# Shaping a minibinder for a Devosia DUF2793 protein

Target, a DUF2793 domain-containing protein from Devosia (possibly one domain of it): MLFPDLPDRQRATLLTVSERLVVYKVYETAMITDGKVFAEAGTVYGDPKCAAIADDESWCAVGGASVWVRVAPPRGDVLKSEGVRLHHVPELRWIEALWPLGDRLLGFVCVDGGRRRIGALDVDRLAIEFEI

Starting binder, 87 residues: MRRRRRRRKSKRLLAEFIQRIQNSPPEEFEEIIEEALEKAKEIGDEELIEALEEALEVLTDPDTNKEEFRQEVTADFFVLLFRRMRR

Co-folded model of the target and the binder:
Amino acid sequence: MLFPDLPDRQRATLLTVSERLVVYKVYETAMITDGKVFAEAGTVYGDPKCAAIADDESWCAVGGASVWVRVAPPRGDVLKSEGVRLHHVPELRWIEALWPLGDRLLGFVCVDGGRRRIGALDVDRLAIEFEI
Amino acid sequence: MRRRRRRRKSKRLLAEFIQRIQNSPPEEFEEIIEEALEKAKEIGDEELIEALEEALEVLTDPDTNKEEFRQEVTADFFVLLFRRMRR
Repeated sequence: MLFPDLPDRQRATLLTVSERLVVYKVYETAMITDGKVFAEAGTVYGDPKCAAIADDESWCAVGGASVWVRVAPPRGDVLKSEGVRLHHVPELRWIEALWPLGDRLLGFVCVDGGRRRIGALDVDRLAIEFEI
Repeated sequence: MRRRRRRRKSKRLLAEFIQRIQNSPPEEFEEIIEEALEKAKEIGDEELIEALEEALEVLTDPDTNKEEFRQEVTADFFVLLFRRMRR
């Protein structure tokens, strides 16, 4: 049952999938792939914990101690885009969950010191749109 | 179109299966595998059916280390997932 063409398969952990893409981690590195091209999706200090892929696959995000977001340019592919680590948004730390919300929003849950914060990040502005 | 639909269903089943095996306690593994097997039979994905039947056989072997099983099944089923992603 083993197939030798999966890099580091014995240490891989699935984070999320979309129609075409898989985001997983190996050690502390998040990876994104369409099955042929393999790219680093980002580094979030320590272990990546969760990920999200837009329904139209135009962006993805990885979360852990911090958040890394990749946004494809027009007519581009998220696999070939550079990511941005959101160090400048201090509210986006200690991420427990991420999900796509539509309208180019990234839903998030953060927990710091027992306080839970839930909201949405605008992936184009790289800024929090709202919290609830 | 029917081949694409079956492959799409298999991809979804594989992703769900892998996540459940990764995140569930070992005592749930048998149920997870059996549920996945039922769905794989409905889809008609013979390679997936055989892999799930083999996983169930390994799980029920009394010598099986459940945490090693989790790692091996996760890795093997990742390969099956990636095969359904290729064109």

The binder's helix 1 meets the target's Thr13–Glu19 stretch. Helix 4 covers a largely hydrophobic patch including target Leu14, Val22, Tyr24 and Phe38, and pairs its Asp76 with target Arg9.

All structures and outcomes here come from a model's calculations, not from experiments. Each candidate mutates the baseline, the best binder so far, and is compared with it.

## 1. V73T + F82M

How does the starting binder respond to V73T + F82M?

Prediction: Affinity rises, and this becomes the baseline. On helix 4, Met82 keeps Phe82's contacts with target Thr33 and Phe38, trading Leu6, Val22 and Tyr24 for Phe3. Position 73 makes no lasting contact, while binder Arg12 gains a salt bridge to target Glu19. A flexible chain may fit the patch better than a ring, though neither mutation is tested alone.

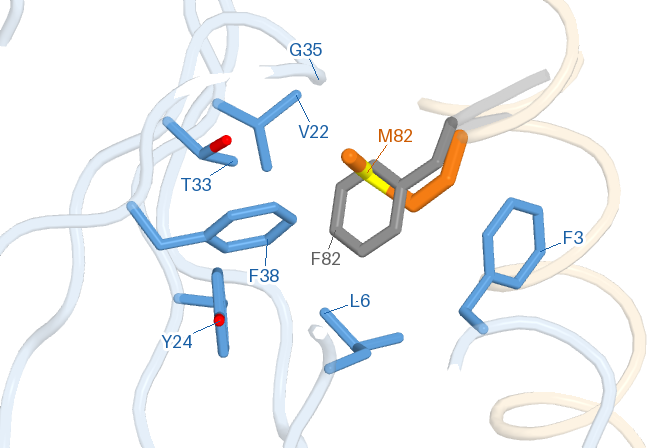
F82M, old side chain gray and new orange, with target residues including Phe3, Thr33 and Phe38 in blue. The close-ups each come from a single predicted structure, whose polar contacts are dashed; only those that persist from model to model count as bonds in the text.

## 2. E72S + R87Y

What follows from E72S + R87Y, on helix 4 and at the binder's tip?

Prediction: Affinity is about the same, and the baseline stands. Neither position steadily touches the target, before or after. Binder Arg12 loses its salt bridge, suggesting that it matters little.

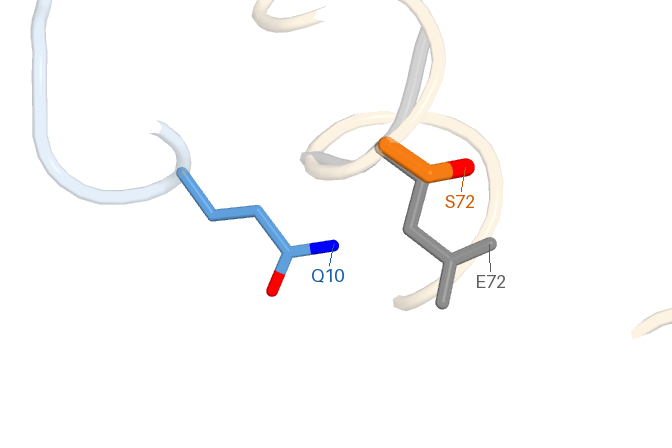
E72S beside target Gln10.

## 3. L81W + M82D

What does L81W + M82D do to helix 4's grip?

Prediction: The candidate is far less likely to bind, by the model, and is dropped. Leu81 rests on target Leu14 and Met82 on Phe3, Thr33 and Phe38, but the mutant has no reliable placement. A bulky ring, a charge against hydrophobic surface, or both could be responsible.

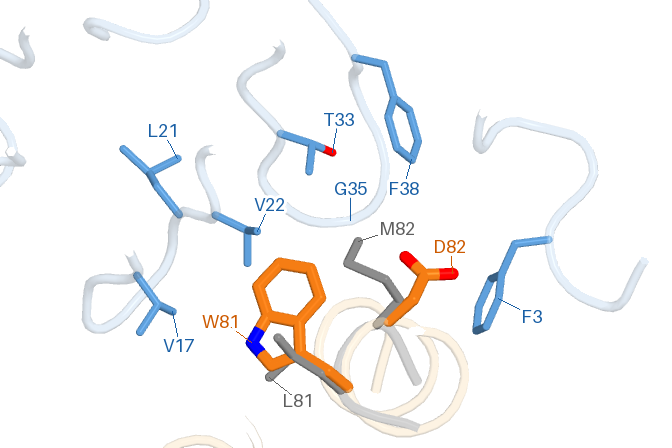
L81W + M82D overlaid on the baseline pose, near target Phe3, Val22, Thr33 and Phe38.

## 4. E72N + M85L

How does E72N + M85L compare?

Prediction: Affinity falls, so the baseline stays. Met85, late in helix 4, spans target Arg20, Leu21, Val22 and Asp34; Leu85 retains only the last two. Asn72 grazes target Gln10, where Glu72 had no lasting contact. Leucine's shorter reach is a plausible cause.

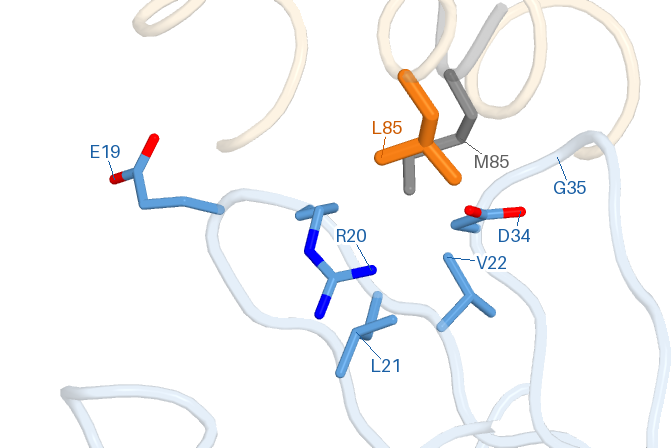
M85L with target Arg20, Leu21, Val22 and Asp34.

## 5. A75P + F78E

What happens with A75P + F78E in helix 4?

Prediction: Affinity is lower, and the candidate is set aside. The binder adopts another pose: position 75 moves from target Arg9 to Trp99, and position 78 from Leu14 and Tyr24 to Leu101. Proline can disrupt helices and glutamate is costly to bury, so either might disfavor the original arrangement.

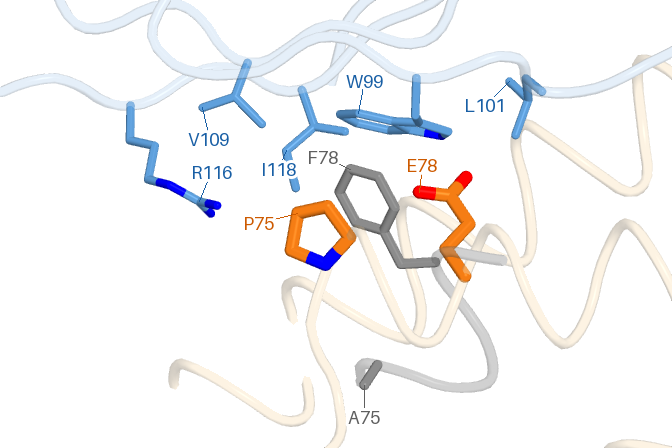
A75P + F78E near target Trp99 and Leu101, with the old binder overlaid on the new pose.

## 6. M82I + R83D

Where does M82I + R83D leave the binder?

Prediction: Binding is more likely, by the model, making this the baseline. Ile82 sits against target Val22 instead of Phe3, Thr33 and Phe38, and Asp83 gives up Arg83's contact with Phe3. Binder Leu81 gains target Val22 and Arg86 gains Lys36, while Met85 loses Leu21. These mixed shifts do not clearly explain the gain.

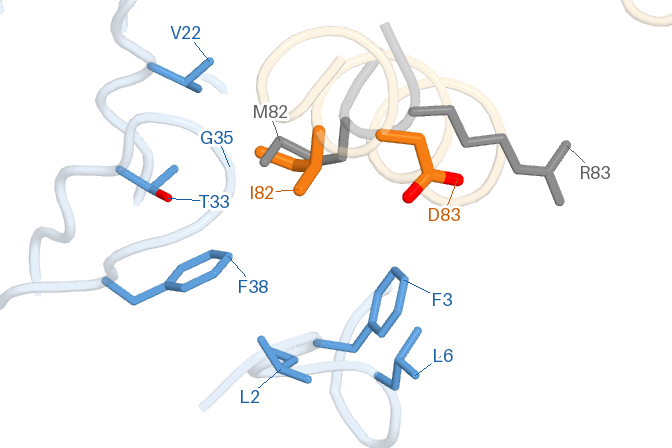
M82I + R83D with target Phe3, Val22, Thr33 and Phe38.

## 7. Q19F + R86G

What is the effect of Q19F + R86G, on helices 1 and 4?

Prediction: Affinity rises, and both mutations are carried forward. Gln19 touches target Leu14 and hydrogen-bonds to the Leu15 backbone; Phe19 instead lies across Leu14, Leu15 and Thr16. Gly86 only skims the target's Asp34–Lys36 loop, losing Arg86's Phe3 contact and its bond to the Gly35 backbone. Broader coverage of the strand may outweigh the lost bonds, but the credit cannot be divided.

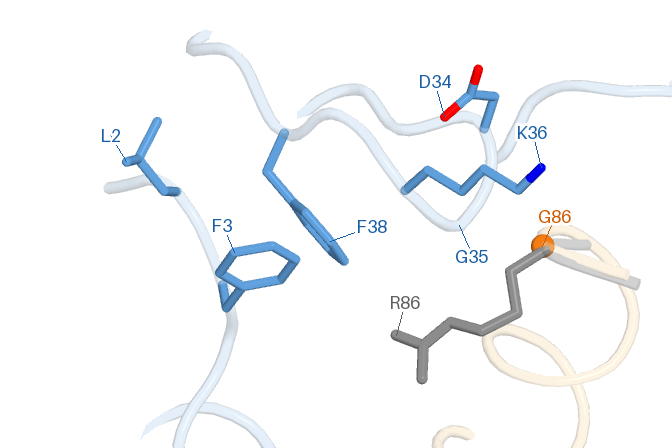
R86G beside target Phe3, Asp34, Gly35 and Lys36.

## 8. F78L

What does F78L do by itself?

Prediction: Affinity is higher, giving a new baseline. Leu78 keeps the ring's contacts with target Ala12 and Tyr24 and adds Leu14. Binder Ile82 gains target Tyr24 and Thr33, and Met85 gains Glu19, although Val79 leaves Arg9. A smaller hydrophobic side chain probably lets helix 4 settle more snugly.

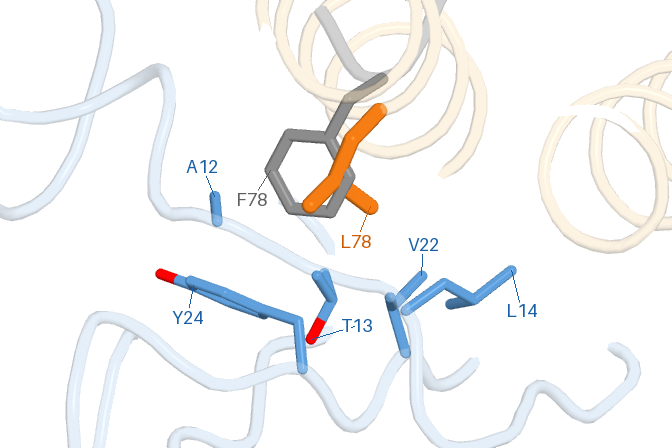
F78L among target Ala12, Leu14 and Tyr24.

## 9. I18V + Q71E

Does I18V + Q71E shift the balance?

Prediction: Affinity holds about level, leaving the baseline in place. On helix 1, Val18 meets target Leu14 just as Ile18 does. On helix 4, Glu71 exchanges Gln71's hydrogen bond to target Arg11 for contact with Gln10, so that bond looks dispensable.

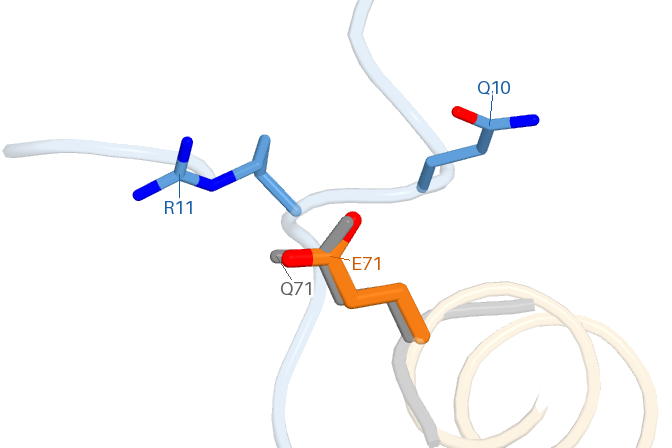
Q71E near target Gln10 and Arg11.

## 10. Q71H + L81D

How does the binder fare with Q71H + L81D?

Prediction: Affinity falls, and neither mutation is kept. His71 also swaps target Arg11 for Gln10. Asp81 scarcely reaches target Val22, whereas Leu81 covers Leu14 and Val22. Binder Met85 shifts its contacts, and Lys11 loses its bond to the target's Glu19 backbone. Since candidate 9 tolerates a similar swap at 71, the charge at 81 is the likelier cause.

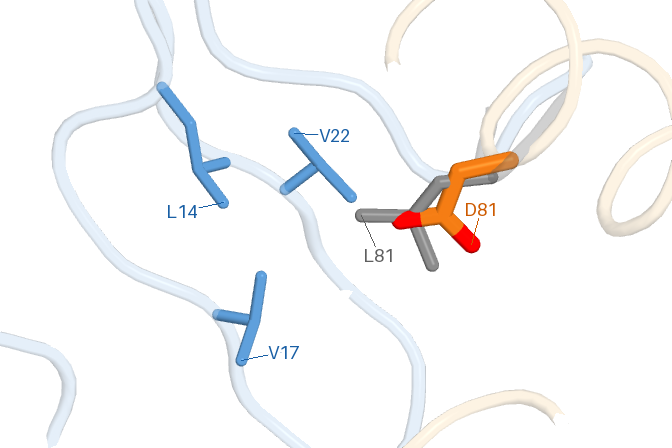
L81D facing target Leu14, Val17 and Val22.

## 11. Q22E + V79F

What comes of Q22E + V79F?

Prediction: Affinity changes little, and the baseline remains. On helix 1, Glu22 just brushes target Thr13, losing Gln22's contact and backbone hydrogen bond with Leu14. Phe79 extends Val79's Phe3 contact to target Arg9, Ala12 and Tyr24, while binder Leu81 leaves Leu14. Gains and losses may cancel.

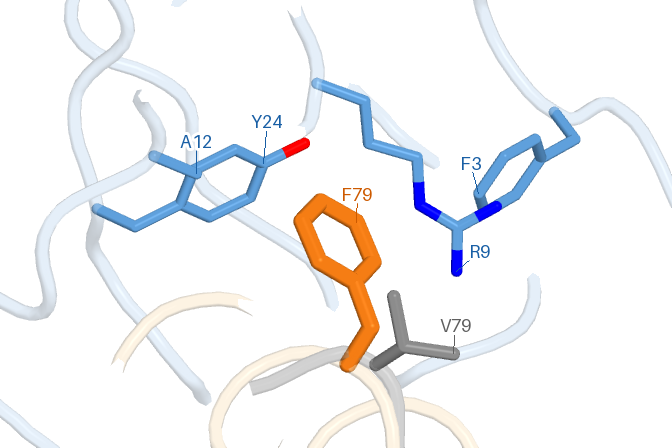
V79F with target Phe3, Arg9, Ala12 and Tyr24.

## 12. A75L + L78Q

How does A75L + L78Q affect the interface?

Prediction: Affinity drops sharply, and the candidate is discarded. Leu75 loses Ala75's faint contacts with target Arg9 and Gln10. Gln78 still touches target Ala12 and Leu14, even hydrogen-bonding to their backbones, but loses Tyr24. Those bonds may not repay placing a polar group on hydrophobic surface, though Leu75 could also contribute.

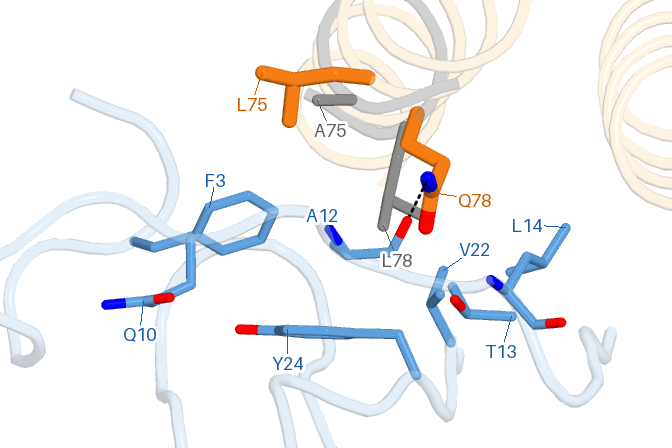
A75L + L78Q with target Gln10, Ala12, Leu14 and Tyr24.

## 13. V79Y

What does V79Y alone change?

Prediction: Affinity is roughly unchanged, so Val79 stays. Tyr79 contacts target Ala12 in place of Phe3. Binder Thr74 and Leu78 pick up target Thr13, while Leu81 loses Leu14. Position 79 seems to accommodate a ring without profiting from it.

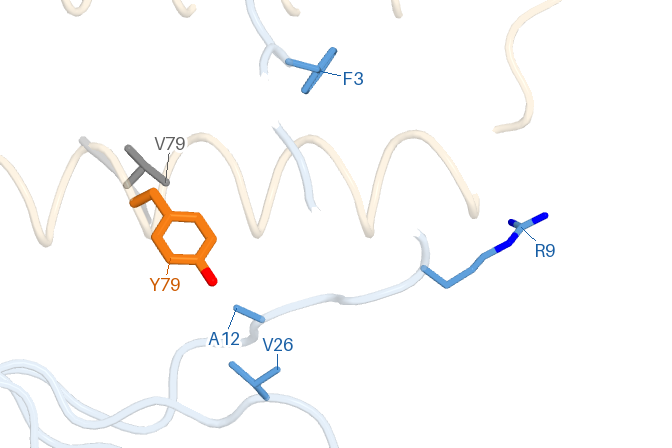
V79Y near target Phe3, Arg9 and Ala12.

## 14. A75T + L81M

What is the result of A75T + L81M?

Prediction: Binding is about as likely, by the model, and the baseline holds. Thr75 replaces alanine's glancing contacts with a hydrogen bond to the target's Ala12 backbone. Met81 covers target Leu14 and Val22 as leucine does, apparently an equivalent hydrophobic fit.

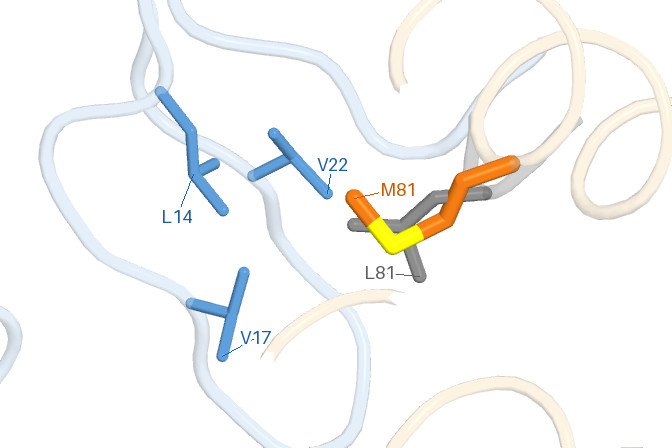
L81M against target Leu14, Val17 and Val22.

## 15. L80N

How does helix 4 respond to L80N?

Prediction: Affinity stays much the same, as does the baseline. Neither Leu80 nor Asn80 has a lasting target contact, which probably explains why a polar residue is tolerated beside Leu81.

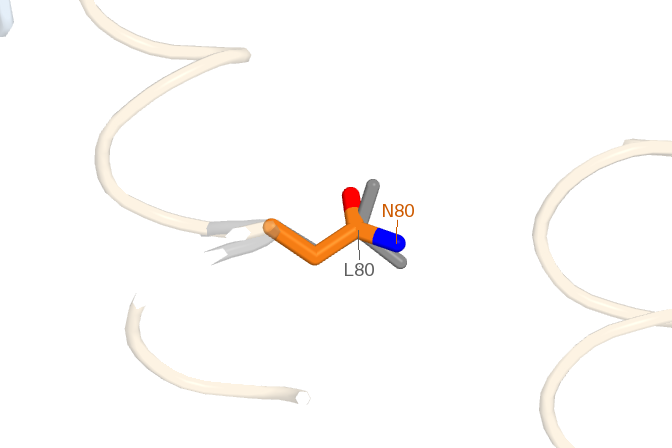
L80N, with no target residue close enough to draw.

## 16. R12A + L81M

What does R12A + L81M bring?

Prediction: Affinity is similar, and the baseline is retained. Position 12, on helix 1, has no steady partner before or after, and Met81 again preserves contact with target Leu14 and Val22. As in candidate 14, binder Met85 trades target Glu19 and Arg20 for Asp34 without evident cost.

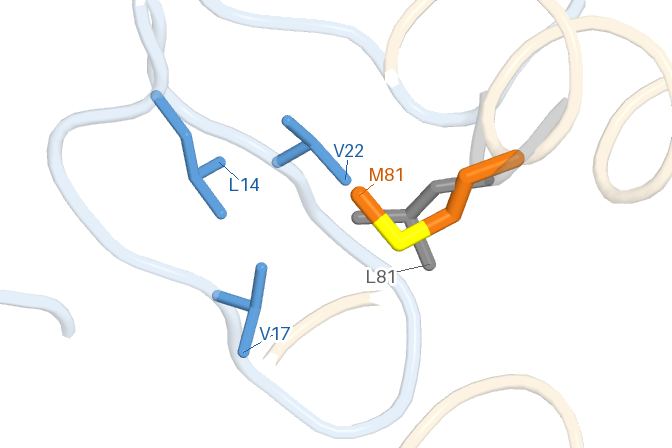
L81M with target Leu14, Val17 and Val22.

## 17. A51G + L80N

What follows from A51G + L80N, on helices 3 and 4?

Prediction: Affinity shows no clear change, and neither mutation is kept. Both positions lack steady target contacts, before and after, consistent with their having little role at the interface.

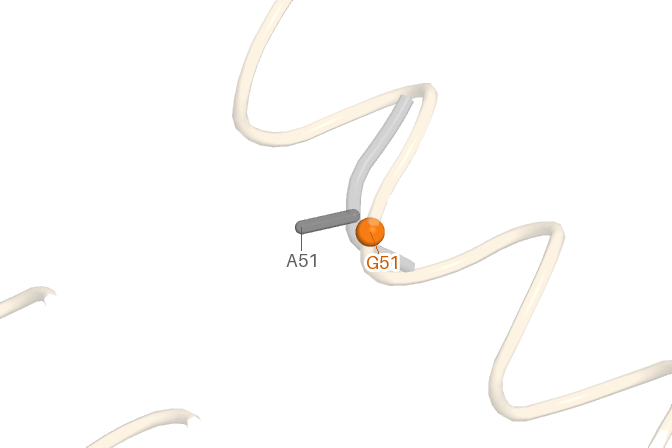
A51G, with no target residue near enough to show.

## What this target wants

The best design is candidate 8, carrying Q19F + V73T + F78L + F82I + R83D + R86G. Its predicted affinity is far higher than the starting binder's, and its interface is modelled confidently.

Final sequence: MRRRRRRRKSKRLLAEFIFRIQNSPPEEFEEIIEEALEKAKEIGDEELIEALEEALEVLTDPDTNKEEFRQETTADFLVLLIDRMGR

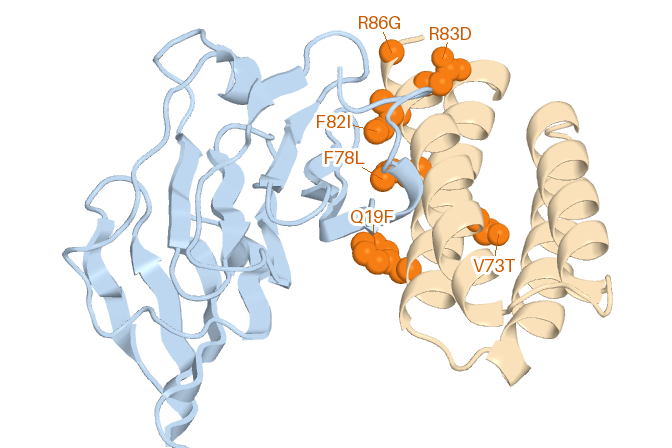
The final complex, target pale blue and binder pale orange, with side chains that differ from the start as orange spheres.

The predictions favor a row of nonaromatic hydrophobic side chains on helix 4. Leu78 covers target Ala12, Leu14 and Tyr24, and is the only improvement isolated to one mutation. Leucine or methionine at 81 covers target Leu14 and Val22; Ile82 meets Phe3, Val22, Tyr24, Thr33 and Phe38; and the long Met85 reaches Glu19, Arg20 and Val22.

On helix 1, the favored design lays Ile18 and Phe19 against target Leu14. Binder Arg8 and Asp76 form salt bridges with target Glu19 and Arg9, though neither is tested by mutation. Binder positions 79 and 80 appear permissive.

The predictions argue against acidic residues at binder positions 78, 81 and 82, glutamine at 78, tryptophan at 81, proline or leucine at 75, and leucine at 85. Each appears only in a paired mutation, so individual blame remains an inference.